Fitting a nanobody to a VapC toxin

The surface this nanobody covers spans two arginine-rich helical stretches, a loop containing a proline, and neighboring bits of strand. It belongs to a VapC family toxin from a type II toxin-antitoxin system in Verrucomicrobiota. All the structures and outcomes here are computed, with each design judged at its predicted interface, and none is measured.

The target sequence: MALPIPMNYLLDSCALLWLTDNPRRLSEPARRAVSEPAAAVHVSAVSAWELGIKVARKKLRLPRPVSEWFAEVCRRYALSELPVTGTLAAKSTELPQLHSDPFDRLLVASALEFGLTVITPDSHLSKYPNLKTLW

The starting nanobody: QVQLVESGGGLVQAGGSLRLSCTASGRTSSIYKMAWFRQAPGKEREFLATVFVGSDFTYYMDSVKGRFTISRDKGKNTVYLQMDSLKPEDTAVYYCTAGSRGGRYRVYWGQGTQVTVSS

Predicted starting complex, target first:
């Protein structure tokens, strides 16, 4: 039996955190997207970095060190990790100057490079040309 | 390779209940979520509910929310669908599915079990 082509999503850091901490904080469309059997859900290495900074600054607590937590949630929810390459980082600087947060710019660059729909509560991301978002 | 076997289907009167079971065998360690679908005659397959293997996260489509409950026996690689307040519209073949990531993403399907709800 031929396998279906999976739907391709990329979680932002907030959606990743809510998926693991309290999924009811996700919007109904976001919850459905991660639950569909054929959905492929990605997470960027940039989210581990962003959340790790918040933990180091005491602005977020996780049940274990961030590197262990990130590996575990990727395994538990079958999340596909996207690395941040030098080429991708450079492309993020070429995006329109719609906002300044480098974590968001890296996430957007990743989504555009791989044709992913970003699951995000941040309506500002939808302003990027050719970027699909879902919330 | 993962094999899924559903059981528990049958004939029930409207308002009644049934509990479906689906047991996974084979290379089950790579299963990360299990779900239920159904297909009524002449209709497309309908997604109903999902449970993740590694957490308590569940999701239900509105058509069954509040009437159906998905659950799992962690020790037996078995997922259940408790169906309460059954209606004739719930008559369908019910399918179990499993998402697996043992190197590449795959979705496995059971053969289905018939549920018939009589008025």
């Amino acid at each position: 039996m031929a396998l279906p082509i999976p739907m391709n999503y990329l979680l932002d850091s907030c959606a990743l955190l809510w998926l693991t901490d309290n999924p009811r904080r996700l919007s109904e469309p976001a919850r459905r997207a991660v639950s569909e059997p054929a959905a492929a859900v990605h997470v960027s290495a940039v989210s581990a970095w962003e959340l790790g900074i918040k933990v180091a600054r005491k602005k977020l607590r996780l049940p274990r060190p961030v590197s262990e937590w990130f590996a575990e949630v990727c395994r538990r929810y079958a999340l596909s990790e996207l690395p941040v390459t030098g080429t991708l980082a450079a492309k993020s600087t070429e995006l329109p100057q719609l906002h300044s947060d480098p974590f968001d710019r890296l996430l957007v660059a990743s989504a555009l490079e791989f044709g992913l729909t970003v699951i995000t509560p941040d309506s500002h991301l939808s302003k990027y040309p050719n970027l699909k978002t879902l919330w | 390779q993962v094999q899924l076997v559903e059981s528990g289907g049958g004939l029930v009167q409207a308002g009644g209940s049934l509990r479906l079971s689906c047991t996974a065998s084979g290379r089950t360690s790579s299963i990360y979520k299990m779900a239920w679908f159904r297909q009524a005659p002449g209709k497309e397959r309908e997604f109903l509910a999902t449970v993740f293997v590694g957490s308590d996260f569940t999701y239900y489509m509105d058509s069954v929310k509040g009437r159906f409950t998905i659950s799992r026996d962690k020790g037996k690689n078995t997922v259940y669908l408790q169906m309460d307040s059954l209606k004739p519209e719930d008559t369908a073949v019910y399918y179990c599915t499993a998402g697996s990531r043992g190197g590449r993403y795959r979705v496995y399907w059971g053969q289905g079990t018939q549920v018939t709800v009589s008025s």

Numbering runs sequentially along each chain, with no antibody scheme. Each mutant is made from, and compared with, the best design so far, which I call the parent sequence. Mutations are always in the binder.

We begin with Gly54Pro and Phe57Ile, both in CDR2. If I had to sum up their predicted effect in a word, it'd be neutral. Binder Phe57 lies against target Leu19, Pro23, Arg31 and Val34, whereas the smaller isoleucine meets Arg76 and Tyr77 in a shifted pose. Binder Gly54 only grazes target Arg76, and proline finds no steady partner. Gains and losses may cancel, and the parent sequence stays.

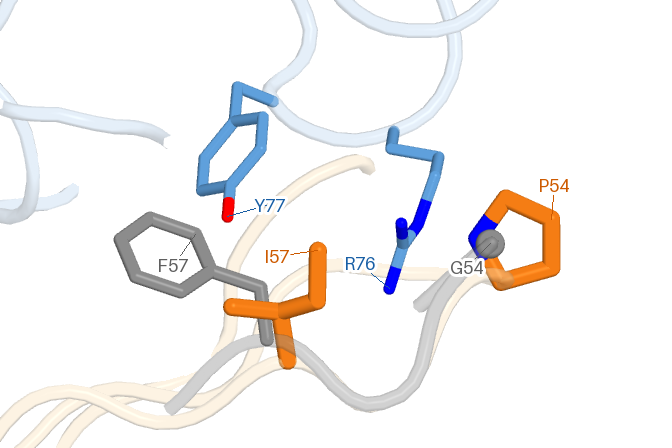
Gly54Pro and Phe57Ile near target Arg76 and Tyr77, with the old binder overlaid on the new pose, old side chains in gray, new ones in orange and target residues in blue. Dashes in these pictures mark polar contacts in a single prediction; the text goes by what most predictions agree on, which may be fewer bonds.

For Ser55Val, also in CDR2, predicted binding to the target is higher. The serine touches and hydrogen-bonds to target Tyr77. Valine gives up that bond but nestles against both Tyr77 and Arg76. An aromatic ring and an arginine's carbon stem both offer nonpolar surface, which plausibly suits valine in this arrangement of the loop. Val55 joins the parent sequence.

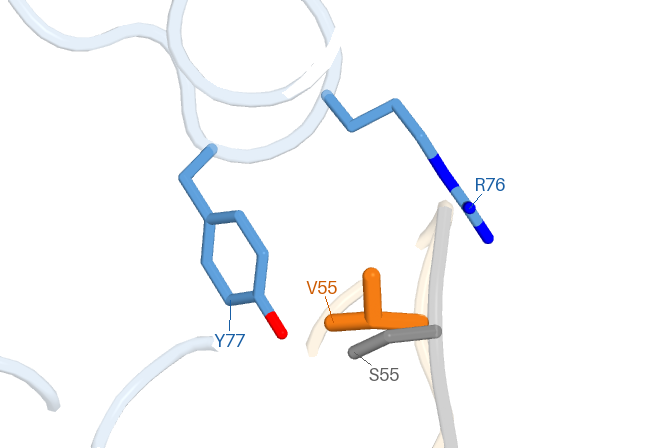
Ser55Val beside target Arg76 and Tyr77.

With Gly54Ala in CDR2 and Tyr105Trp in CDR3, the target is predicted to be engaged better than by the parent sequence. Alanine keeps the glycine's backbone hydrogen bond to target Arg76 and adds packing there. Binder Tyr105 bonds to the backbone of target Pro37 and touches Ala38, while tryptophan rests on Ala40 instead. Either the extra methyl or the broader ring could be helping, and both carry forward.

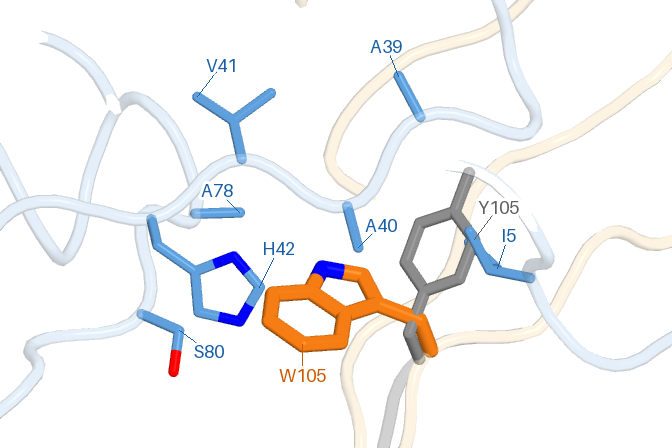
Tyr105Trp among target residues including Ala39, Ala40 and Ser80.

The next mutant pairs Val55Ser with Val107Ala in CDR3. The model suggests that they leave affinity far lower than before. In the parent sequence, Val55 contacts target Arg76 and Tyr77, while Val107 touches target Pro37 and shares a backbone hydrogen bond with Leu3. Both mutations trim nonpolar bulk, but the mutant cannot be placed reliably on the target, so there are no new contacts to read. Neither is kept.

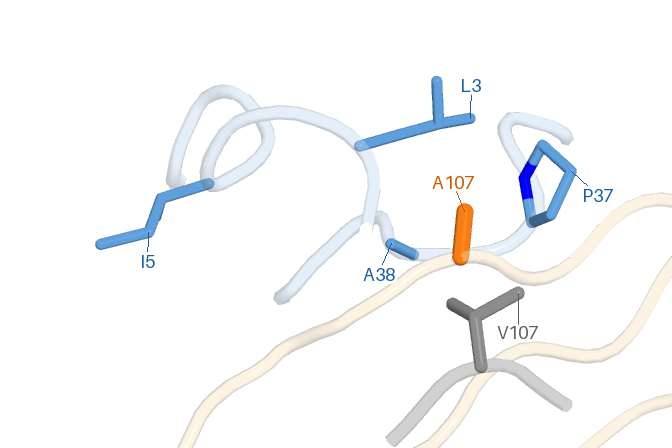
Val107Ala with target Leu3, Ile5, Pro37 and Ala38.

The modeled complex suggests that Val55Ser alone greatly loosens binding. Serine still touches target Tyr77 but loses valine's contact with Arg76, which seems to matter in this parent sequence. This mutation is enough to account for the previous drop, leaving the effect of Val107Ala unknown. Val55 stays.

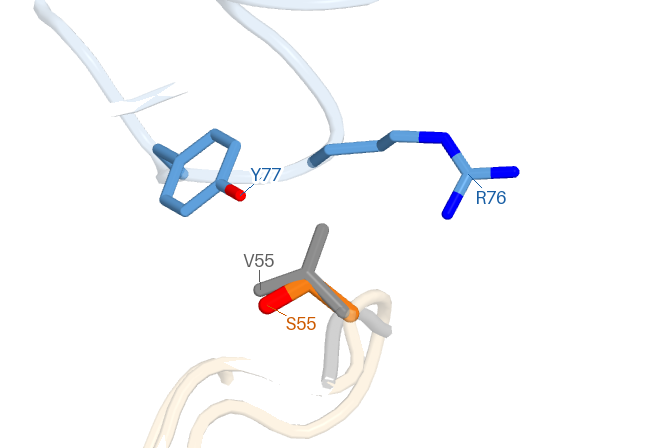
Val55Ser next to target Arg76 and Tyr77.

If I had to sum up Ala35Tyr in CDR1 together with Val55Lys, the prediction would be much worse. Binder Ala35 sits against target Pro37, where a tyrosine may not fit, and lysine replaces valine's packing with a positive charge near target Arg76. Both explanations are guesses, since the model settles on no trustworthy pose. The pair is dropped.

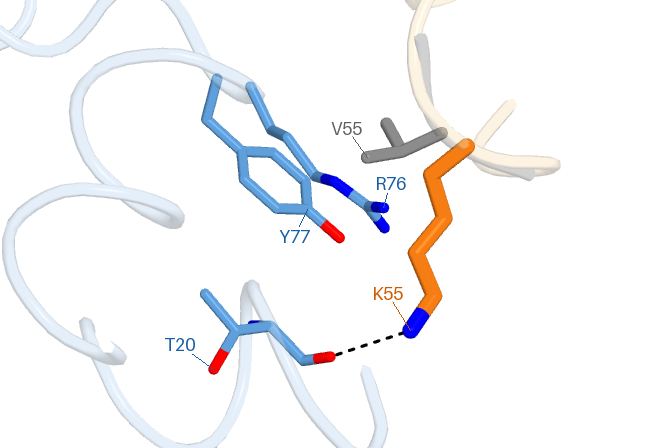
Val55Lys with target Thr20, Arg76 and Tyr77.

For Lys33Met in CDR1 combined with Val55Arg, predicted binding is far lower. Binder Lys33 hydrogen-bonds to the backbone of target Val34 and Glu36. Methionine retains the lysine's contact with Pro37 but has no side-chain donor for those bonds. Binder Arg55 reaches the backbone of target Thr20, yet gives up valine's packing and brings its charge close to the like charge of Arg76. Either change could be costly, and neither carries forward.

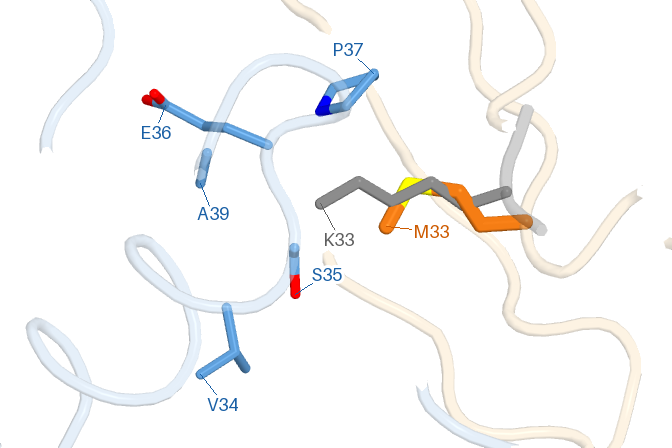
Lys33Met beside the target stretch from Val34 to Ala39.

With Tyr32Arg in CDR1 and Phe57Ile in place, the target is predicted to be engaged better than by the parent sequence. Arginine touches target Ala78, just as tyrosine does. Isoleucine again trades the patch around target Leu19, Pro23 and Val34 for Arg76 and Tyr77. Around it, binder Phe52 picks up target Val34, binder Lys33 gains a bond to the backbone of Ala39, and binder Val55 loses touch with Tyr77. The rearrangement may explain the gain, though neither mutation is isolated. Both enter the parent sequence.

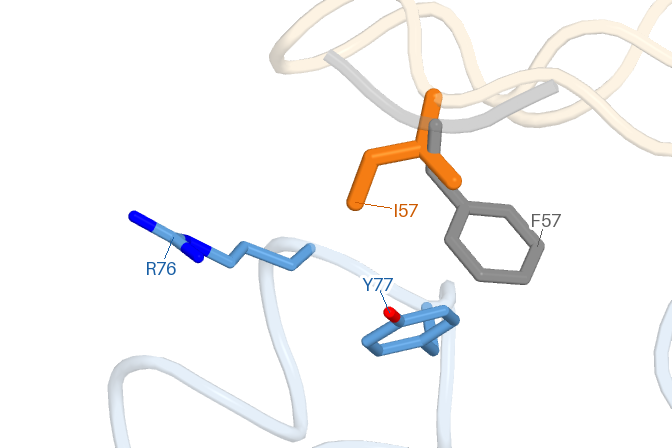
Phe57Ile near target Arg76 and Tyr77, with the old binder overlaid on the new pose.

The model suggests that Phe52His, in CDR2, leaves affinity far lower than before. Phenylalanine spans target Val34, Ser35 and Tyr77. Histidine adds a hydrogen bond to the Tyr77 backbone but loses Val34, and binder Ile57 slips off target Arg76. The new bond apparently cannot repay the loss of a larger, greasier ring, so Phe52 remains.

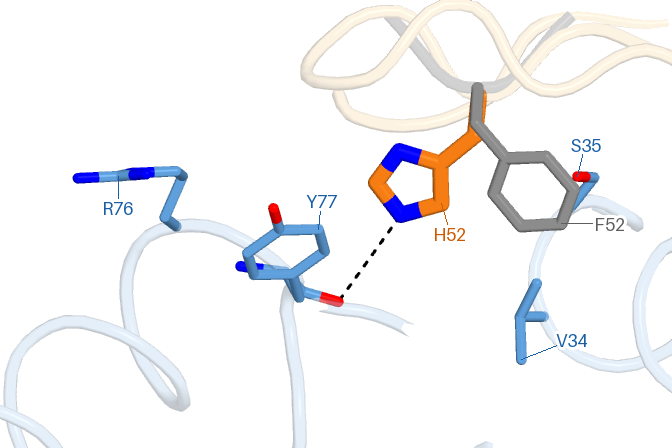
Phe52His among target Val34, Ser35, Arg76 and Tyr77, with the old binder overlaid on the new pose.

Now Val55Ser is tried in the current parent sequence, and the modeled complex suggests that it tightens binding. Valine here touches only target Arg76. Serine keeps that contact and adds a hydrogen bond to the Arg76 backbone. This same mutation was very costly before Arg32 and Ile57 arrived. A likely reason is that Ile57 now covers target Tyr77, and the rearranged loop puts a hydroxyl within reach of the backbone. Ser55 is adopted.

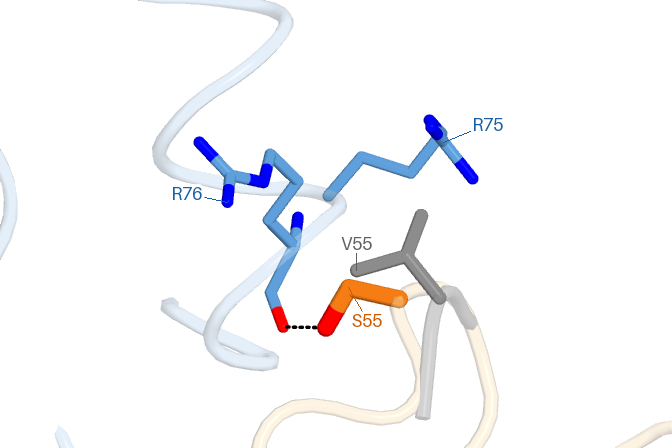
Val55Ser beside target Arg75 and Arg76.

Summed up briefly, the prediction for Ser55Trp with Trp105Tyr is much worse. Tryptophan at binder position 55 lies against target Arg75 and Arg76 but forfeits serine's backbone bond. Tyrosine at 105 preserves the outgoing tryptophan's contacts with target Pro37, Ala39 and Ala40, and adds a bond to the Ala39 backbone. Elsewhere, binder Phe52 loses target Val34 and binder Phe37 loses Pro37. I suspect the bulk at 55, but the pair cannot settle that, and both are discarded.

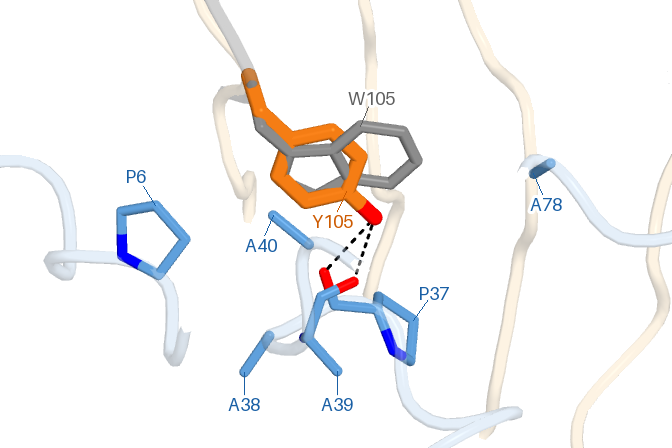
Trp105Tyr with target residues including Pro37, Ala39 and Ala40.

For Gly99Phe, in CDR3, predicted binding is far lower. Glycine only brushes target Pro37, and phenylalanine makes fuller contact. However, binder Trp105 loses its bond to the Pro37 backbone and its contact with Ala39. The added ring seems to disturb a useful neighbor, and Gly99 stays.

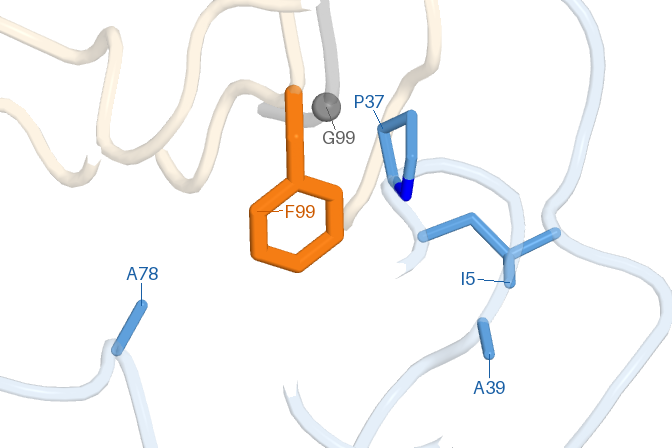
Gly99Phe near target Ile5, Pro37, Ala39 and Ala78.

With Ser55Glu in place, the target is predicted to be engaged worse than by the parent sequence. Glutamate forms salt bridges with target Arg75 and Arg76, but it also approaches the negative Glu72 and gives up serine's backbone bond. Binder Phe52 and Phe37 again lose target Val34 and Pro37. Exposed salt bridges compete with water and may be worth too little to cover those costs. Serine stays.

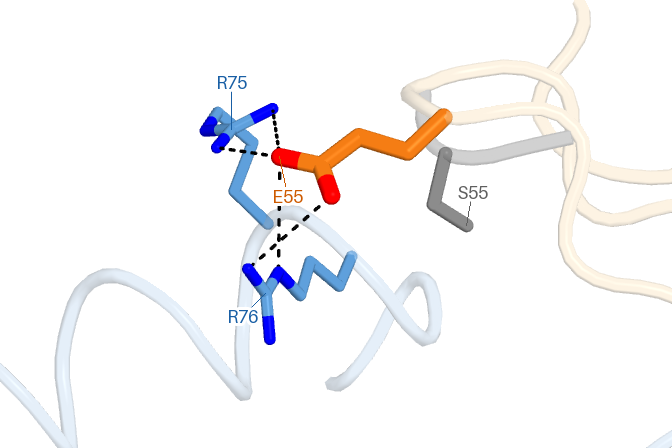
Ser55Glu facing target Arg75 and Arg76.

The model suggests that Arg32Gly leaves affinity about where it was. Glycine all but loses the arginine's contact with target Ala78, and binder Arg101 takes it up. The side chain at 32 therefore looks dispensable, hinting that Ile57 drove their earlier joint gain. The parent sequence keeps Arg32.

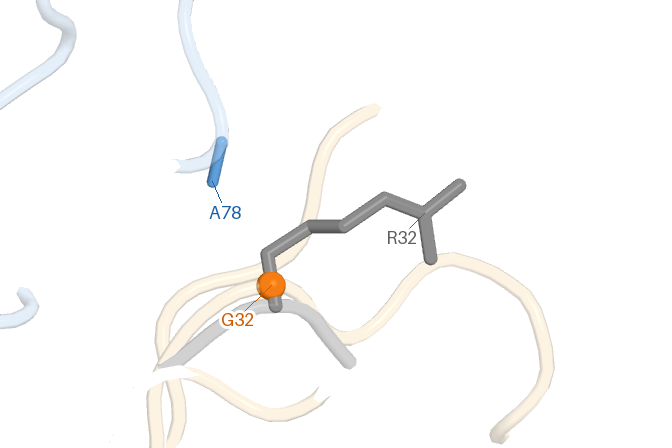
Arg32Gly next to target Ala78.

The modeled complex suggests that Gly99Leu loosens binding. Leucine reaches target Ile5 and Pro37, well beyond glycine's glancing touch. But binder Trp105 again loses its bond to the Pro37 backbone, and binder Lys33 loses contact with that proline. The cost is smaller than with phenylalanine, consistent with crowding, and the mutation is dropped.

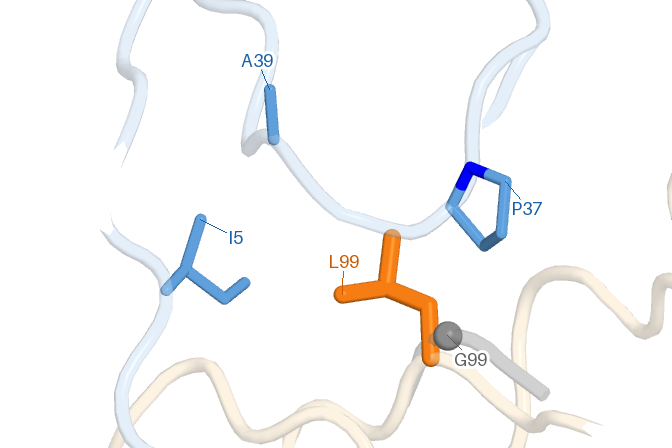
Gly99Leu near target Ile5, Pro37 and Ala39.

The best design overall carries Tyr32Arg, Gly54Ala, Phe57Ile and Tyr105Trp, with position 55 back at its original serine. It is predicted to bind far better than the starting nanobody, and the model is confident in its interface.

The final sequence: QVQLVESGGGLVQAGGSLRLSCTASGRTSSIRKMAWFRQAPGKEREFLATVFVASDITYYMDSVKGRFTISRDKGKNTVYLQMDSLKPEDTAVYYCTAGSRGGRWRVYWGQGTQVTVSS

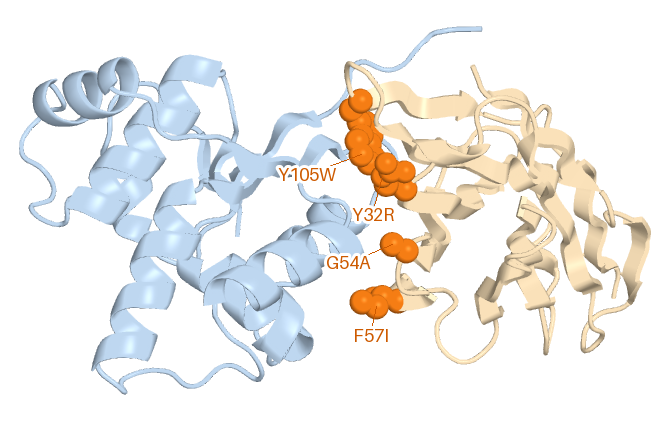
The whole final complex, with the target in pale blue, the binder in pale orange and side chains that differ from the start as orange spheres.

So what does this target want? Along its stretch from Val34 to Ala40, the predictions favor hydrogen bonds to the backbone, supplied by binder Lys33, Thr50 and Trp105, with close packing around target Pro37. Lysine at 33 and tryptophan at 105 are the supported choices, though both were only changed alongside other mutations. Binder position 99 does best as glycine, and position 32 seems to need little. On the helix leading into this stretch, binder Tyr59 bonds to target Glu28 and lies against Arg31 and Arg32, contacts that no mutation tests directly.

Around target Arg75, Arg76 and Tyr77, the predictions favor a nonpolar aromatic ring at binder position 52 that also reaches target Val34, along with alanine at 54 and isoleucine at 57. Position 55 needs a small side chain matched to its neighbors: valine in the designs with Phe57, and serine once Arg32 and Ile57 are present. The things to avoid are histidine at 52, bulk at 99, and glutamate at 55, and probably lysine, arginine or tryptophan there too. In these models, a new contact is seldom worth having if it dislodges the ones around it.